# Substitutions in an antibody against a DUF1904 family protein

The target, a DUF1904 family protein from Bacillota: MPQLIFKGVKREDTIELSSKLPEKLSEMTGTPIDYFTIERPMTEYFSNGKEFEMYPLIEVIQFDRGLSLEKKMAELIQTEVKNLGYSECEVYFTHVSEDDYYE

The starting antibody Fv: VH: QVQLVQSGAEVKKPGASVKVSCKASGYTENYPFIEWVRQAPRQGLEWMGEILGNVDYLRLNQKFKDRVTMTRDTSTSTVYMELSSLRSEDTAVYYCARSEEYQPMAYWGQGTLVTVSS VL: DIVMTQTPLSLSVTPGQPASISCRSSQSVTKSRGKALLYWYLHKPGQPPQLLIYEASNRASGVPDRFSGSGSGTDFTLKISRVEAEDVGVYYCMQDSQPQYTFGGGTKVEIK

Predicted structure:
């Protein structure tokens, strides 16, 4: 763990991000690179009675690493996603308690 | 034990450049953010930017972005800040600082006095 | 940029008495769970700055418990319960809620 969930990102782009982003985040956080997992959910989105093309909305599931470091992680993720041609990228964190995590 | 050792004081003329070094003792792999902060005489602290080790991550204060270059020599665990087109108002003590998890600028170098005079 | 305003500009304190320093930001520096990217540094004469308080209220390692931080949103306070001679210097608040760090203008603390 950390787990990265790429909502609103194309399959090919998620594959490309998986080759680069874990290395950069590992360097930034000190977390071993093999702890990072990447997931792309297959979801449909709707708005105003029509199908909706979702903008990139990235969820990061991890232990709480503090607001300063997590802000930097979010900025890096946003930069890397936008470099692939997306005009928007939003990031949010979901924290797991160490007491709830068994390894 | 983390220590940051900076290069010595410098005297420069307007229009020149200065390059200040910051060597991290005990080279660390965790949380490798180095900040640069300056303090002009009788003024407060002013953040100039930060550099992250061996990735393309650089954050600069917009005030300086056209004049500041930050680089790293990983073989010597040394970070450099170069300020070009010096003006008299750039006379200041320049500090490097290392951030830790939760604690930005937790450890500071001794400071480098840069004097810009004609 | 977020502007950080400190009051007072200077403070002269009798040893053993409390001191209080205010920091106000031009925009909220508090995130949704009540944590604030607000920090306090002390710059003693002849030394580099040192971190005292991180995330508004947590003391950095080795900082005496007479120092305490509080506040949220745009208004923050650093308190020294009993000022000692070694506490002399300039105190700065700093925020990390935006792309660039900004410091307050500083509060000079002196002993009467």
């Amino acid at each position: 763990m950390p787990q990265l969930i790429f909502k609103g990102v194309k399959r090919e782009d998620t594959i490309e991000l998986s080759s680069k982003l874990p290395e950069k985040l590992s360097e930034m956080t000190g977390t071993p690179i093999d702890y990072f997992t990447i997931e792309r959910p297959m979801t449909e989105y709707f708005s105003n009675g029509k199908e909706f093309e979702m903008y990139p909305l990235i969820e990061v599931i991890q232990f709480d690493r503090g607001l300063s470091l997590e802000k930097k992680m979010a900025e890096l993720i946003q930069t890397e996603v936008k470099n692939l041609g997306y005009s928007e990228c939003e990031v949010y964190f979901t924290h797991v308690s160490e007491d709830d995590y068994y390894e | 034990q983390v220590q940051l050792v900076q290069s010595g004081a410098e005297v420069k003329k307007p229009g020149a450049s200065v390059k200040v070094s910051c060597k991290a003792s005990g080279y660390t792999e965790n949380y490798p953010f180095i900040e640069w902060v300056r303090q002009a005489p009788r003024q407060g602290l002013e953040w100039m930017g930060e550099i992250l080790g061996n990735v393309d991550y650089l954050r600069l204060n917009q005030k300086f972005k056209d004049r500041v270059t930050m680089t790293r020599d990983t073989s010597t665990s040394t970070v450099y800040m170069e300020l070009s087109s010096l003006r008299s108002e750039d006379t200041a003590v320049y500090y490097c600082a290392r951030s830790e998890e939760y604690q930005p600028m937790a450890y500071w170098g001794q400071g480098t006095l840069v004097t810009v005079s004609s | 940029d977020i502007v950080m305003t400190q009051t007072p500009l200077s403070l002269s304190v009798t040893p053993g008495q409390p001191a209080s320093i205010s920091c106000r930001s031009s925009q909220s520096v508090t995130k949704s769970r009540g944590k604030a990217l607000l920090y306090w540094y002390l710059h003693k004469p002849g030394q580099p700055p040192q971190l005292l308080i991180y995330e508004a209220s947590n003391r950095a390692s080795g900082v005496p418990d007479r120092f305490s931080g509080s506040g949220s949103g745009t208004d923050f306070t650093l308190k020294i319960s009993r000022v000692e001679a070694e506490d002399v210097g300039v105190y700065y608040c700093m925020q990390d809620s935006q792309p660039q760090y900004t410091f307050g203008g500083g509060t000079k603390v002196e002993i009467k």

The site comprised two helical stretches of the target, K24 to T29 and L67 to T79, with adjoining loop residues G30 and D64 to G66. It offered hydrophobic side chains (M28, L67, L69) among charged ones (D64, R65, K71, K72, E75).

Antibody residues are always labelled heavy or light, and unlabelled residues belong to the target. Numbering runs sequentially along each chain. All structures and outcomes here were predicted by a model, and none was verified by measurement. Each mutant was compared with its parent, the best design up to that point.

## 1. Light K35R

Light K35, in CDR-L1, formed a salt bridge with D64 and lay against L67. Given arginine there, the mutant was expected to bind about as well as the parent, which was retained. Arginine made the same contacts. Elsewhere, light E55 engaged L67, while light R33 lost a hydrogen bond to the target's H95.

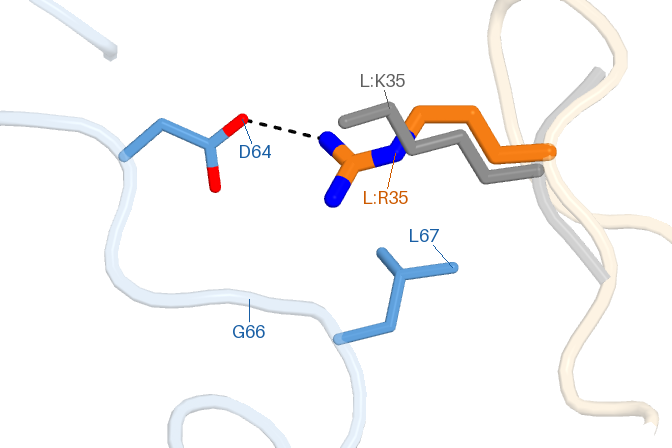
Light K35R near D64, G66 and L67, with the old side chain gray, the new one orange and target residues blue. Each close-up shows one of several predicted models, with close polar atoms joined by dashes; some don't hold up in repeat predictions, and the text doesn't count them.

## 2. Heavy Y31V, F33I, N54Y and E101D

Heavy Y31 touched L69, heavy F33 touched M28 and K72, and heavy N54 touched E27. Heavy E101 paired with R65 and rested on L69. Introduced together, the substitutions produced a predicted loss in binding and were dropped. The model could not place this mutant reliably, so no contacts were available to explain the loss.

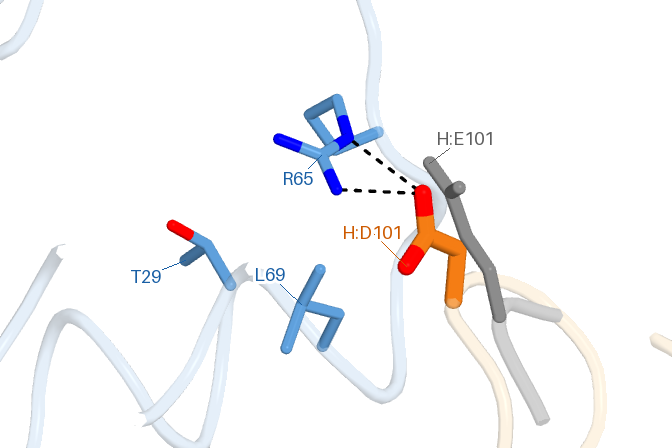
Heavy E101D with target T29, R65 and L69.

## 3. Heavy P32N and light L37F

Heavy P32, in CDR-H1, grazed E27 and M28, while light L37, in CDR-L1, rested on L67. The pair shifted predicted binding favorably and was carried forward.

Light F37 reached K71 as well as L67, and light E55 gained packing and a hydrogen bond to the L67 backbone. Heavy N32 only brushed E27. Heavy Y57 left M28, and heavy R59 no longer crowded the similarly charged K72. The larger ring may have filled space better, but neither substitution was tested alone.

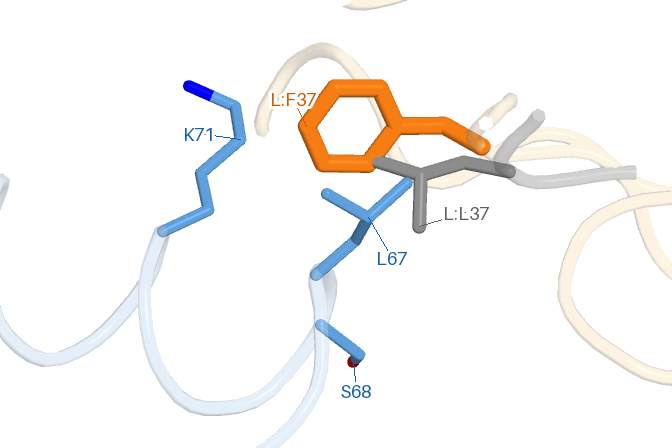
Light L37F with target L67, S68 and K71.

## 4. Light F37M

Light F37 lay across L67 and K71. With methionine in its place, the antibody was predicted to bind worse, so phenylalanine stayed. Methionine touched both residues, and new polar contacts even appeared elsewhere, so the contacts did not explain the loss. Perhaps a rigid, flat ring suited this surface better than a flexible chain.

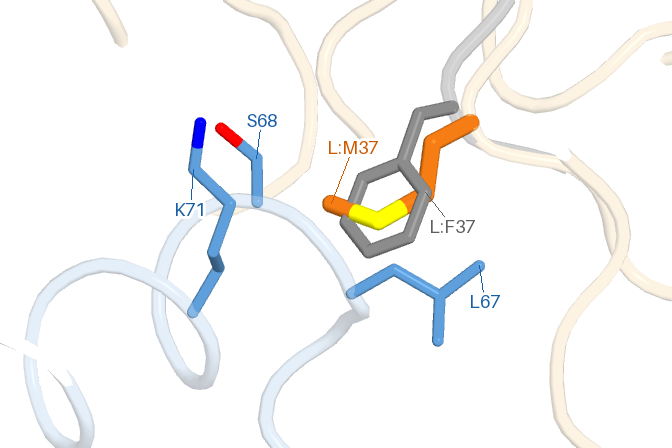
Light F37M with target L67, S68 and K71.

## 5. Light K35R

In the current parent, light K35 still paired with D64 and touched L67. This time the model suggested that arginine strengthened binding, and the mutant became the parent.

The local contacts were unchanged, although heavy Y57 returned to M28. Arginine's guanidinium can grip a carboxylate with paired hydrogen bonds, but the substitution had been neutral in mutant 1, so any advantage apparently depended on the surrounding residues.

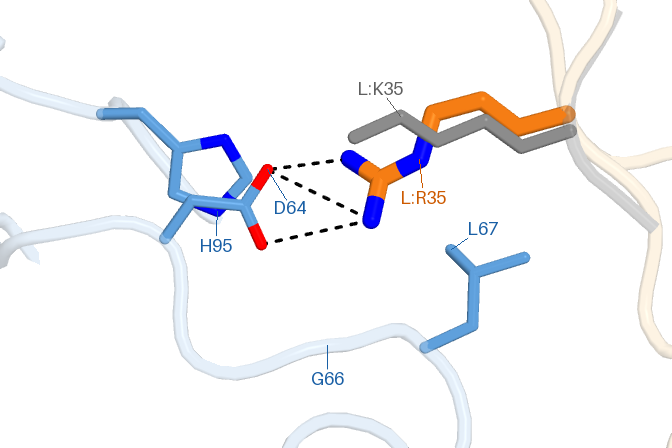
Light K35R with target D64, G66, L67 and H95.

## 6. Light R35H

Histidine replaced light R35, which had bridged to D64 and leaned on L67. As a result, much predicted affinity was lost, and the parent stood. Histidine kept the L67 contact but not the salt bridge. Being shorter and mostly uncharged at neutral pH, it was probably a poor partner for the aspartate.

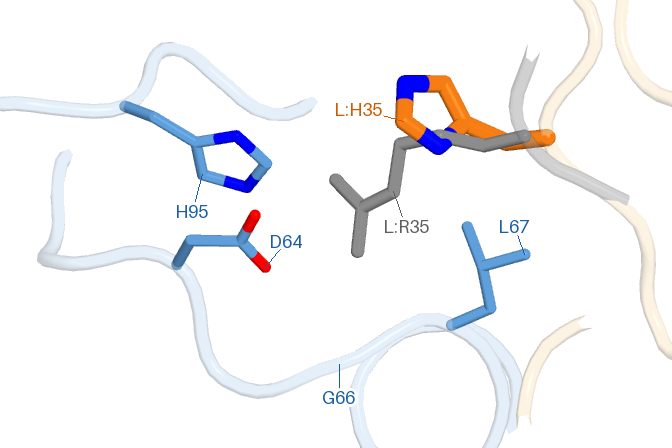
Light R35H with target D64, G66, L67 and H95.

## 7. Heavy E50W and light R35F

Both original residues made salt bridges, heavy E50 with K72 and light R35 with D64. Given aromatic replacements, the mutant was expected to fall far short of the parent and was discarded.

Tryptophan scarcely reached K72, phenylalanine kept only L67, and heavy R59 lost its bridge to E75. New CDR-H2 packing on E23, K24 and E27 apparently could not repay the missing charge pairs.

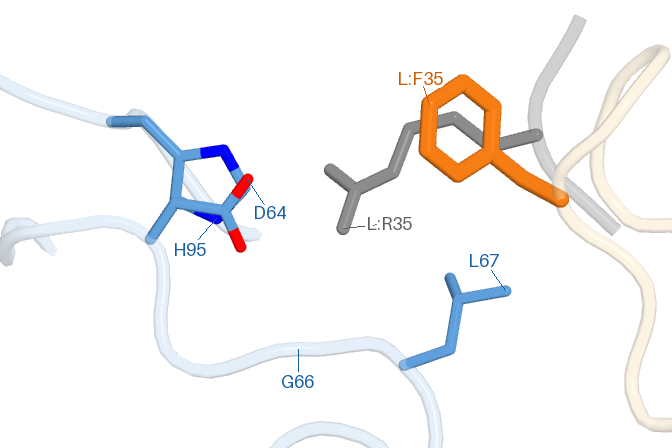
Light R35F with target D64, G66, L67 and H95.

## 8. Heavy Y102H with light R35V, E55K and Y101K

Heavy Y102 covered D64 to G66, light R35 paired with D64, light E55 bonded to the L67 backbone, and light Y101 grazed K72. Introduced into the parent, the set produced a large loss in modelled binding and was rejected. No dependable bound structure emerged. Removing the arginine was a plausible contributor, as was reversing the charge at light 55.

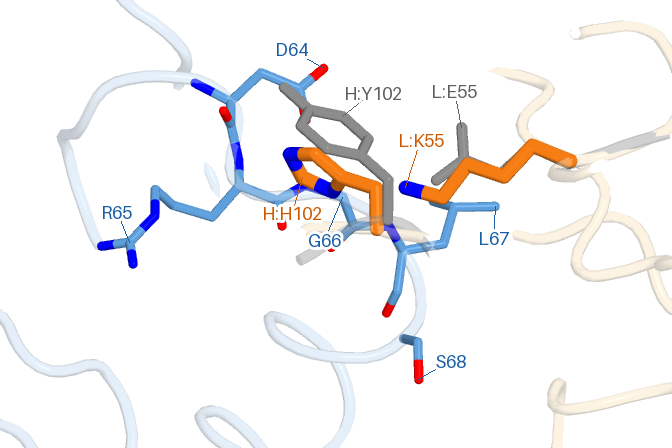
Heavy Y102H and light E55K, laid onto the parent's pose, with target D64 through S68.

## 9. Heavy Y57W

Heavy Y57, in CDR-H2, rested on M28. Tryptophan, when placed there, shifted predicted binding favorably and was kept.

It touched M28, K72, E75 and L76. Elsewhere, heavy N54 met E27 and light Y39 hydrogen-bonded to S68. The broader indole ring probably helped by spanning both helical stretches and burying more hydrophobic surface.

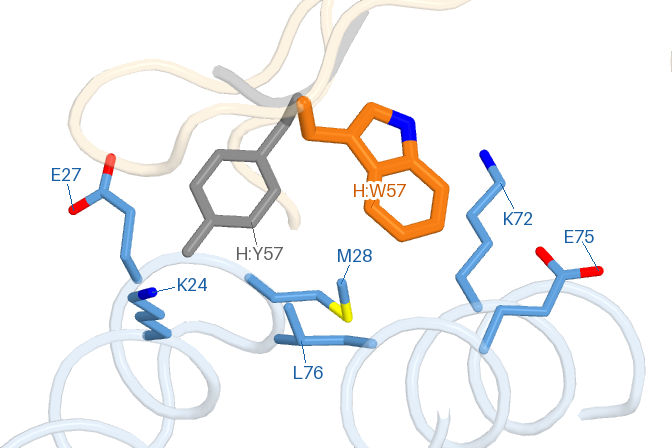
Heavy Y57W with target K24, E27, M28, K72, E75 and L76.

## 10. Heavy G53K and light D96L

Heavy G53 skimmed E27, and light D96, in CDR-L3, hydrogen-bonded to S68. With both substitutions in place, the antibody was predicted to bind worse, and neither was kept.

Lysine found no salt bridge with E27. Leucine touched S68 without bonding to it, and light Y39 also lost its bond there. Depriving that serine of polar partners may have been costly, though replacing a flexible glycine could also have mattered.

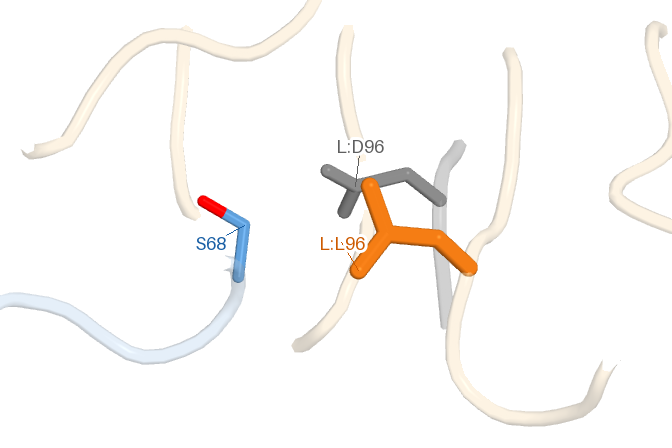
Light D96L with target S68.

## 11. Heavy Y31V and F33I with light A56G and S97L

Heavy Y31 touched L69, and heavy F33 touched M28 and K72. Light A56 had no persistent contact, while light S97 bonded through its backbone to K71. The model suggested that the combination strengthened binding, and it became the parent.

Heavy V31 kept L69, heavy I33 kept only M28, and the two light positions behaved as before. Heavy N32 gained a backbone-to-backbone hydrogen bond with M28. Light Y101 settled against K72 as heavy W57 left it, and light Y39 lost S68. Smaller CDR-H1 side chains may have let that backbone approach the target, but both had also been in mutant 2, so they did not guarantee a gain.

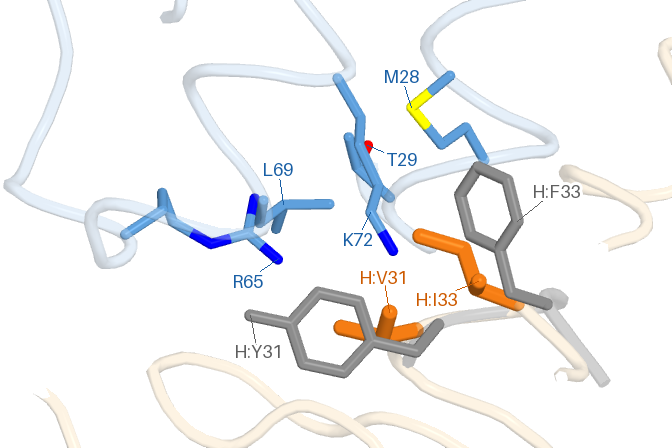
Heavy Y31V and F33I with target M28, T29, R65, L69 and K72.

## 12. Heavy V55I and Y102F with light F37L and Q98Y

Heavy V55 grazed K24 and E27, and heavy Y102 hydrogen-bonded to the D64 backbone. Light F37 covered L67 and K71, and light Q98 brushed K71. As a result of the substitutions, predicted affinity fell sharply, and the parent stayed.

Heavy F102 still covered the loop but lost the hydrogen bond, and light L37 traded K71 for S68. Heavy I55 met K24, while light Y98 remained marginal. Losing the ring at light 37 was a reasonable suspect, given mutant 4.

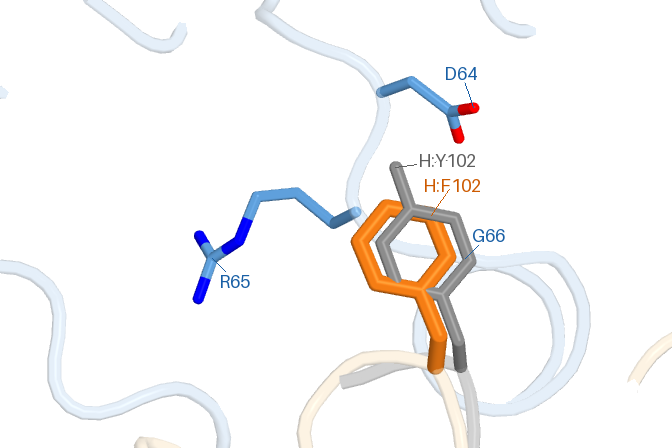
Heavy Y102F with target D64, R65 and G66.

## 13. Heavy N54Y

Heavy N54, in CDR-H2, lay against E27. Given tyrosine there, the mutant was expected roughly to equal the parent and was not adopted. It kept that contact and added a backbone hydrogen bond to E27. Such a bond may bring little when it merely replaces one with water.

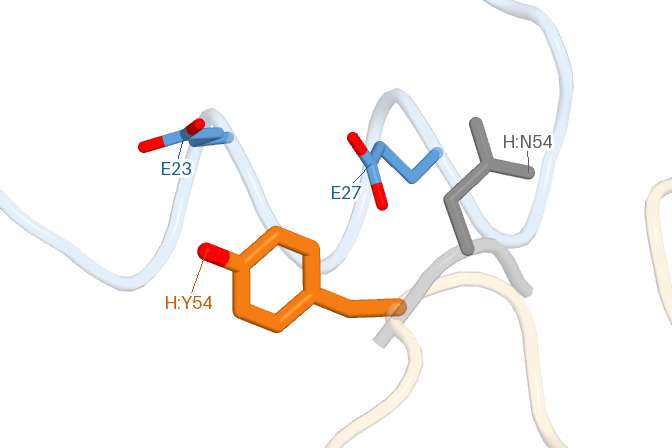
Heavy N54Y with target E23 and E27.

## 14. Heavy Y102K

Heavy Y102, in CDR-H3, lay along D64, R65 and G66 and bonded to the D64 backbone. Introduced there, lysine produced no clear change in computed binding, so tyrosine remained. Lysine touched only R65 and G66, suggesting that neither the ring nor its hydrogen bond was essential.

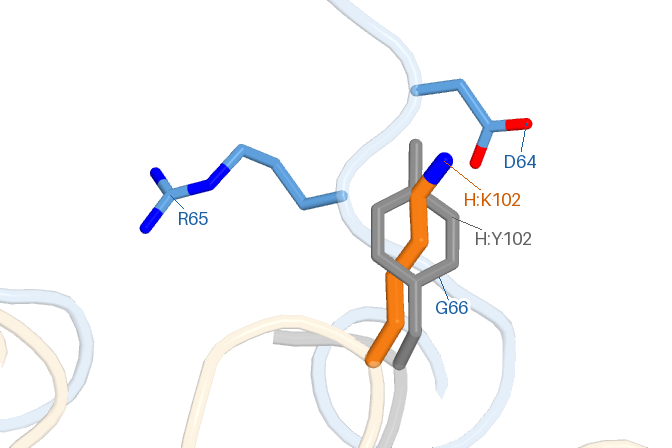
Heavy Y102K with target D64, R65 and G66.

## 15. Light F37Y

Light F37 sat against L67 and K71. Tyrosine, when placed there, left predicted binding about where it was and was not carried forward. It touched the same residues, which suggested that the shared aromatic ring mattered and the hydroxyl added little.

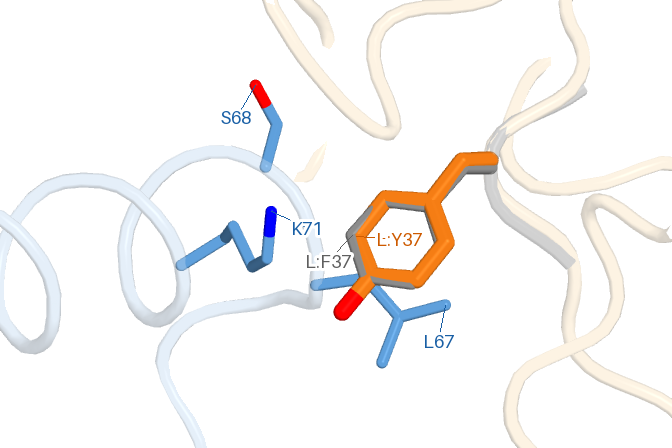
Light F37Y with target L67, S68 and K71.

## 16. Heavy R59Y and P104V with light R35Q and Y101V

Heavy R59 paired with E75 and light R35 with D64, while heavy P104 touched S68 and light Y101 touched K72. With these replaced, the antibody was predicted to bind far worse, and the set was dropped.

Both salt bridges disappeared, although heavy Y59 hydrogen-bonded to E75. The valines made little or no contact, heavy E35 lost its bridge to K72, and light K31 left L67. Lost charge pairing probably contributed, but no single substitution could be blamed.

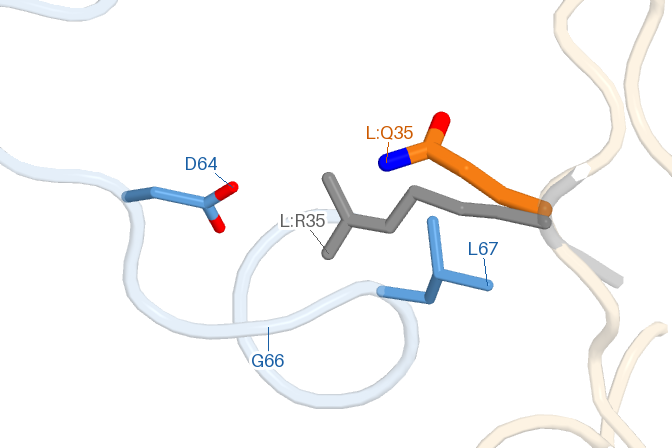
Light R35Q with target D64, G66 and L67.

## 17. Heavy N54Y and light V29L

Heavy N54 touched E27, whereas light V29, in CDR-L1, had no lasting target contact. The model suggested that the pair left binding essentially unchanged, and the parent was retained. Tyrosine still touched E27 and leucine found no partner, consistent with both positions tolerating some extra bulk.

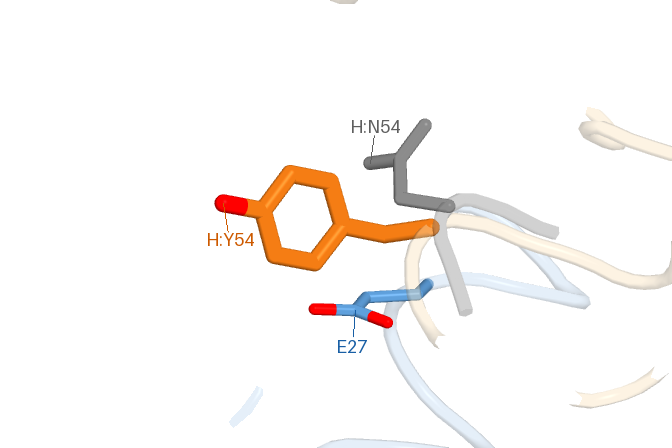
Heavy N54Y with target E27.

## 18. Heavy L52N and Y102K with light F37L and L97D

Heavy L52 rested on M28, heavy Y102 on D64 to G66, and light F37 on L67 and K71. Light L97 bonded through its backbone to K71. As a result of the substitutions, much predicted affinity was lost, and none was kept.

Heavy N52 hardly reached M28, heavy I33 lost it too, and light L37 missed K71. Light D97 kept the backbone bond. Heavy K102 formed a salt bridge with D64, which apparently could not offset the poorer hydrophobic packing.

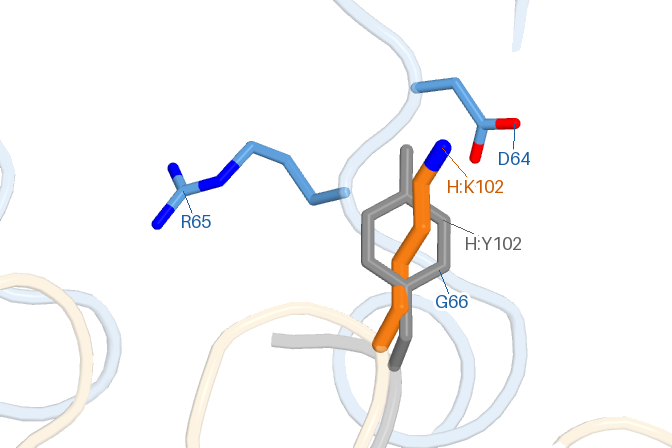
Heavy Y102K with target D64, R65 and G66.

## What this target wants from a binder

Mutant 11 was the best design overall and was predicted to bind far better than the starting antibody. It carried heavy Y31V, P32N, F33I and Y57W, with light K35R, L37F, A56G and S97L.

Its sequence: VH: QVQLVQSGAEVKKPGASVKVSCKASGYTENVNIIEWVRQAPRQGLEWMGEILGNVDWLRLNQKFKDRVTMTRDTSTSTVYMELSSLRSEDTAVYYCARSEEYQPMAYWGQGTLVTVSS VL: DIVMTQTPLSLSVTPGQPASISCRSSQSVTKSRGRAFLYWYLHKPGQPPQLLIYEGSNRASGVPDRFSGSGSGTDFTLKISRVEAEDVGVYYCMQDLQPQYTFGGGTKVEIK

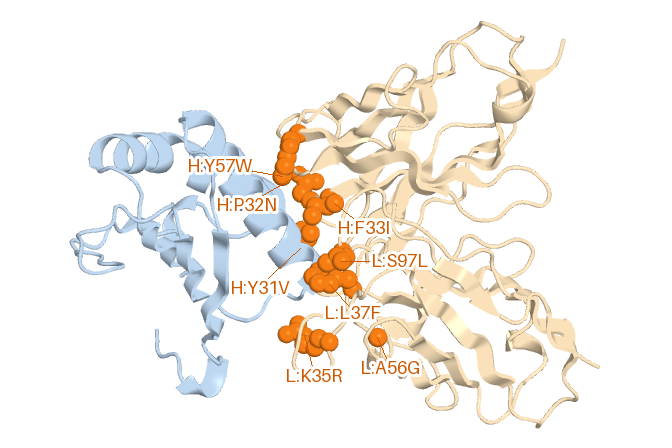
The final complex, with the target pale blue, the antibody pale orange and side chains changed from the start as orange spheres.

The predictions most clearly favored arginine at light 35 to pair with D64, an aromatic ring at light 37 over L67 and K71, and tryptophan at heavy 57 against M28 and L76. Single substitutions supported each choice.

Contacts and combined substitutions gave less direct support for acids at heavy 35 and 50 facing K72, glutamate at heavy 101 facing R65, and arginine at heavy 59 facing E75. They also favored a hydrogen-bonding partner for S68 at light 96, and aliphatic side chains at heavy 31 for L69 and at heavy 33 and 52 for M28. Heavy 54 tolerated tyrosine and heavy 102 tolerated lysine, without benefit.

On these predictions, a design should avoid trading salt bridges for neutral bulk, removing the ring at light 37, or thinning the hydrophobic cover over M28.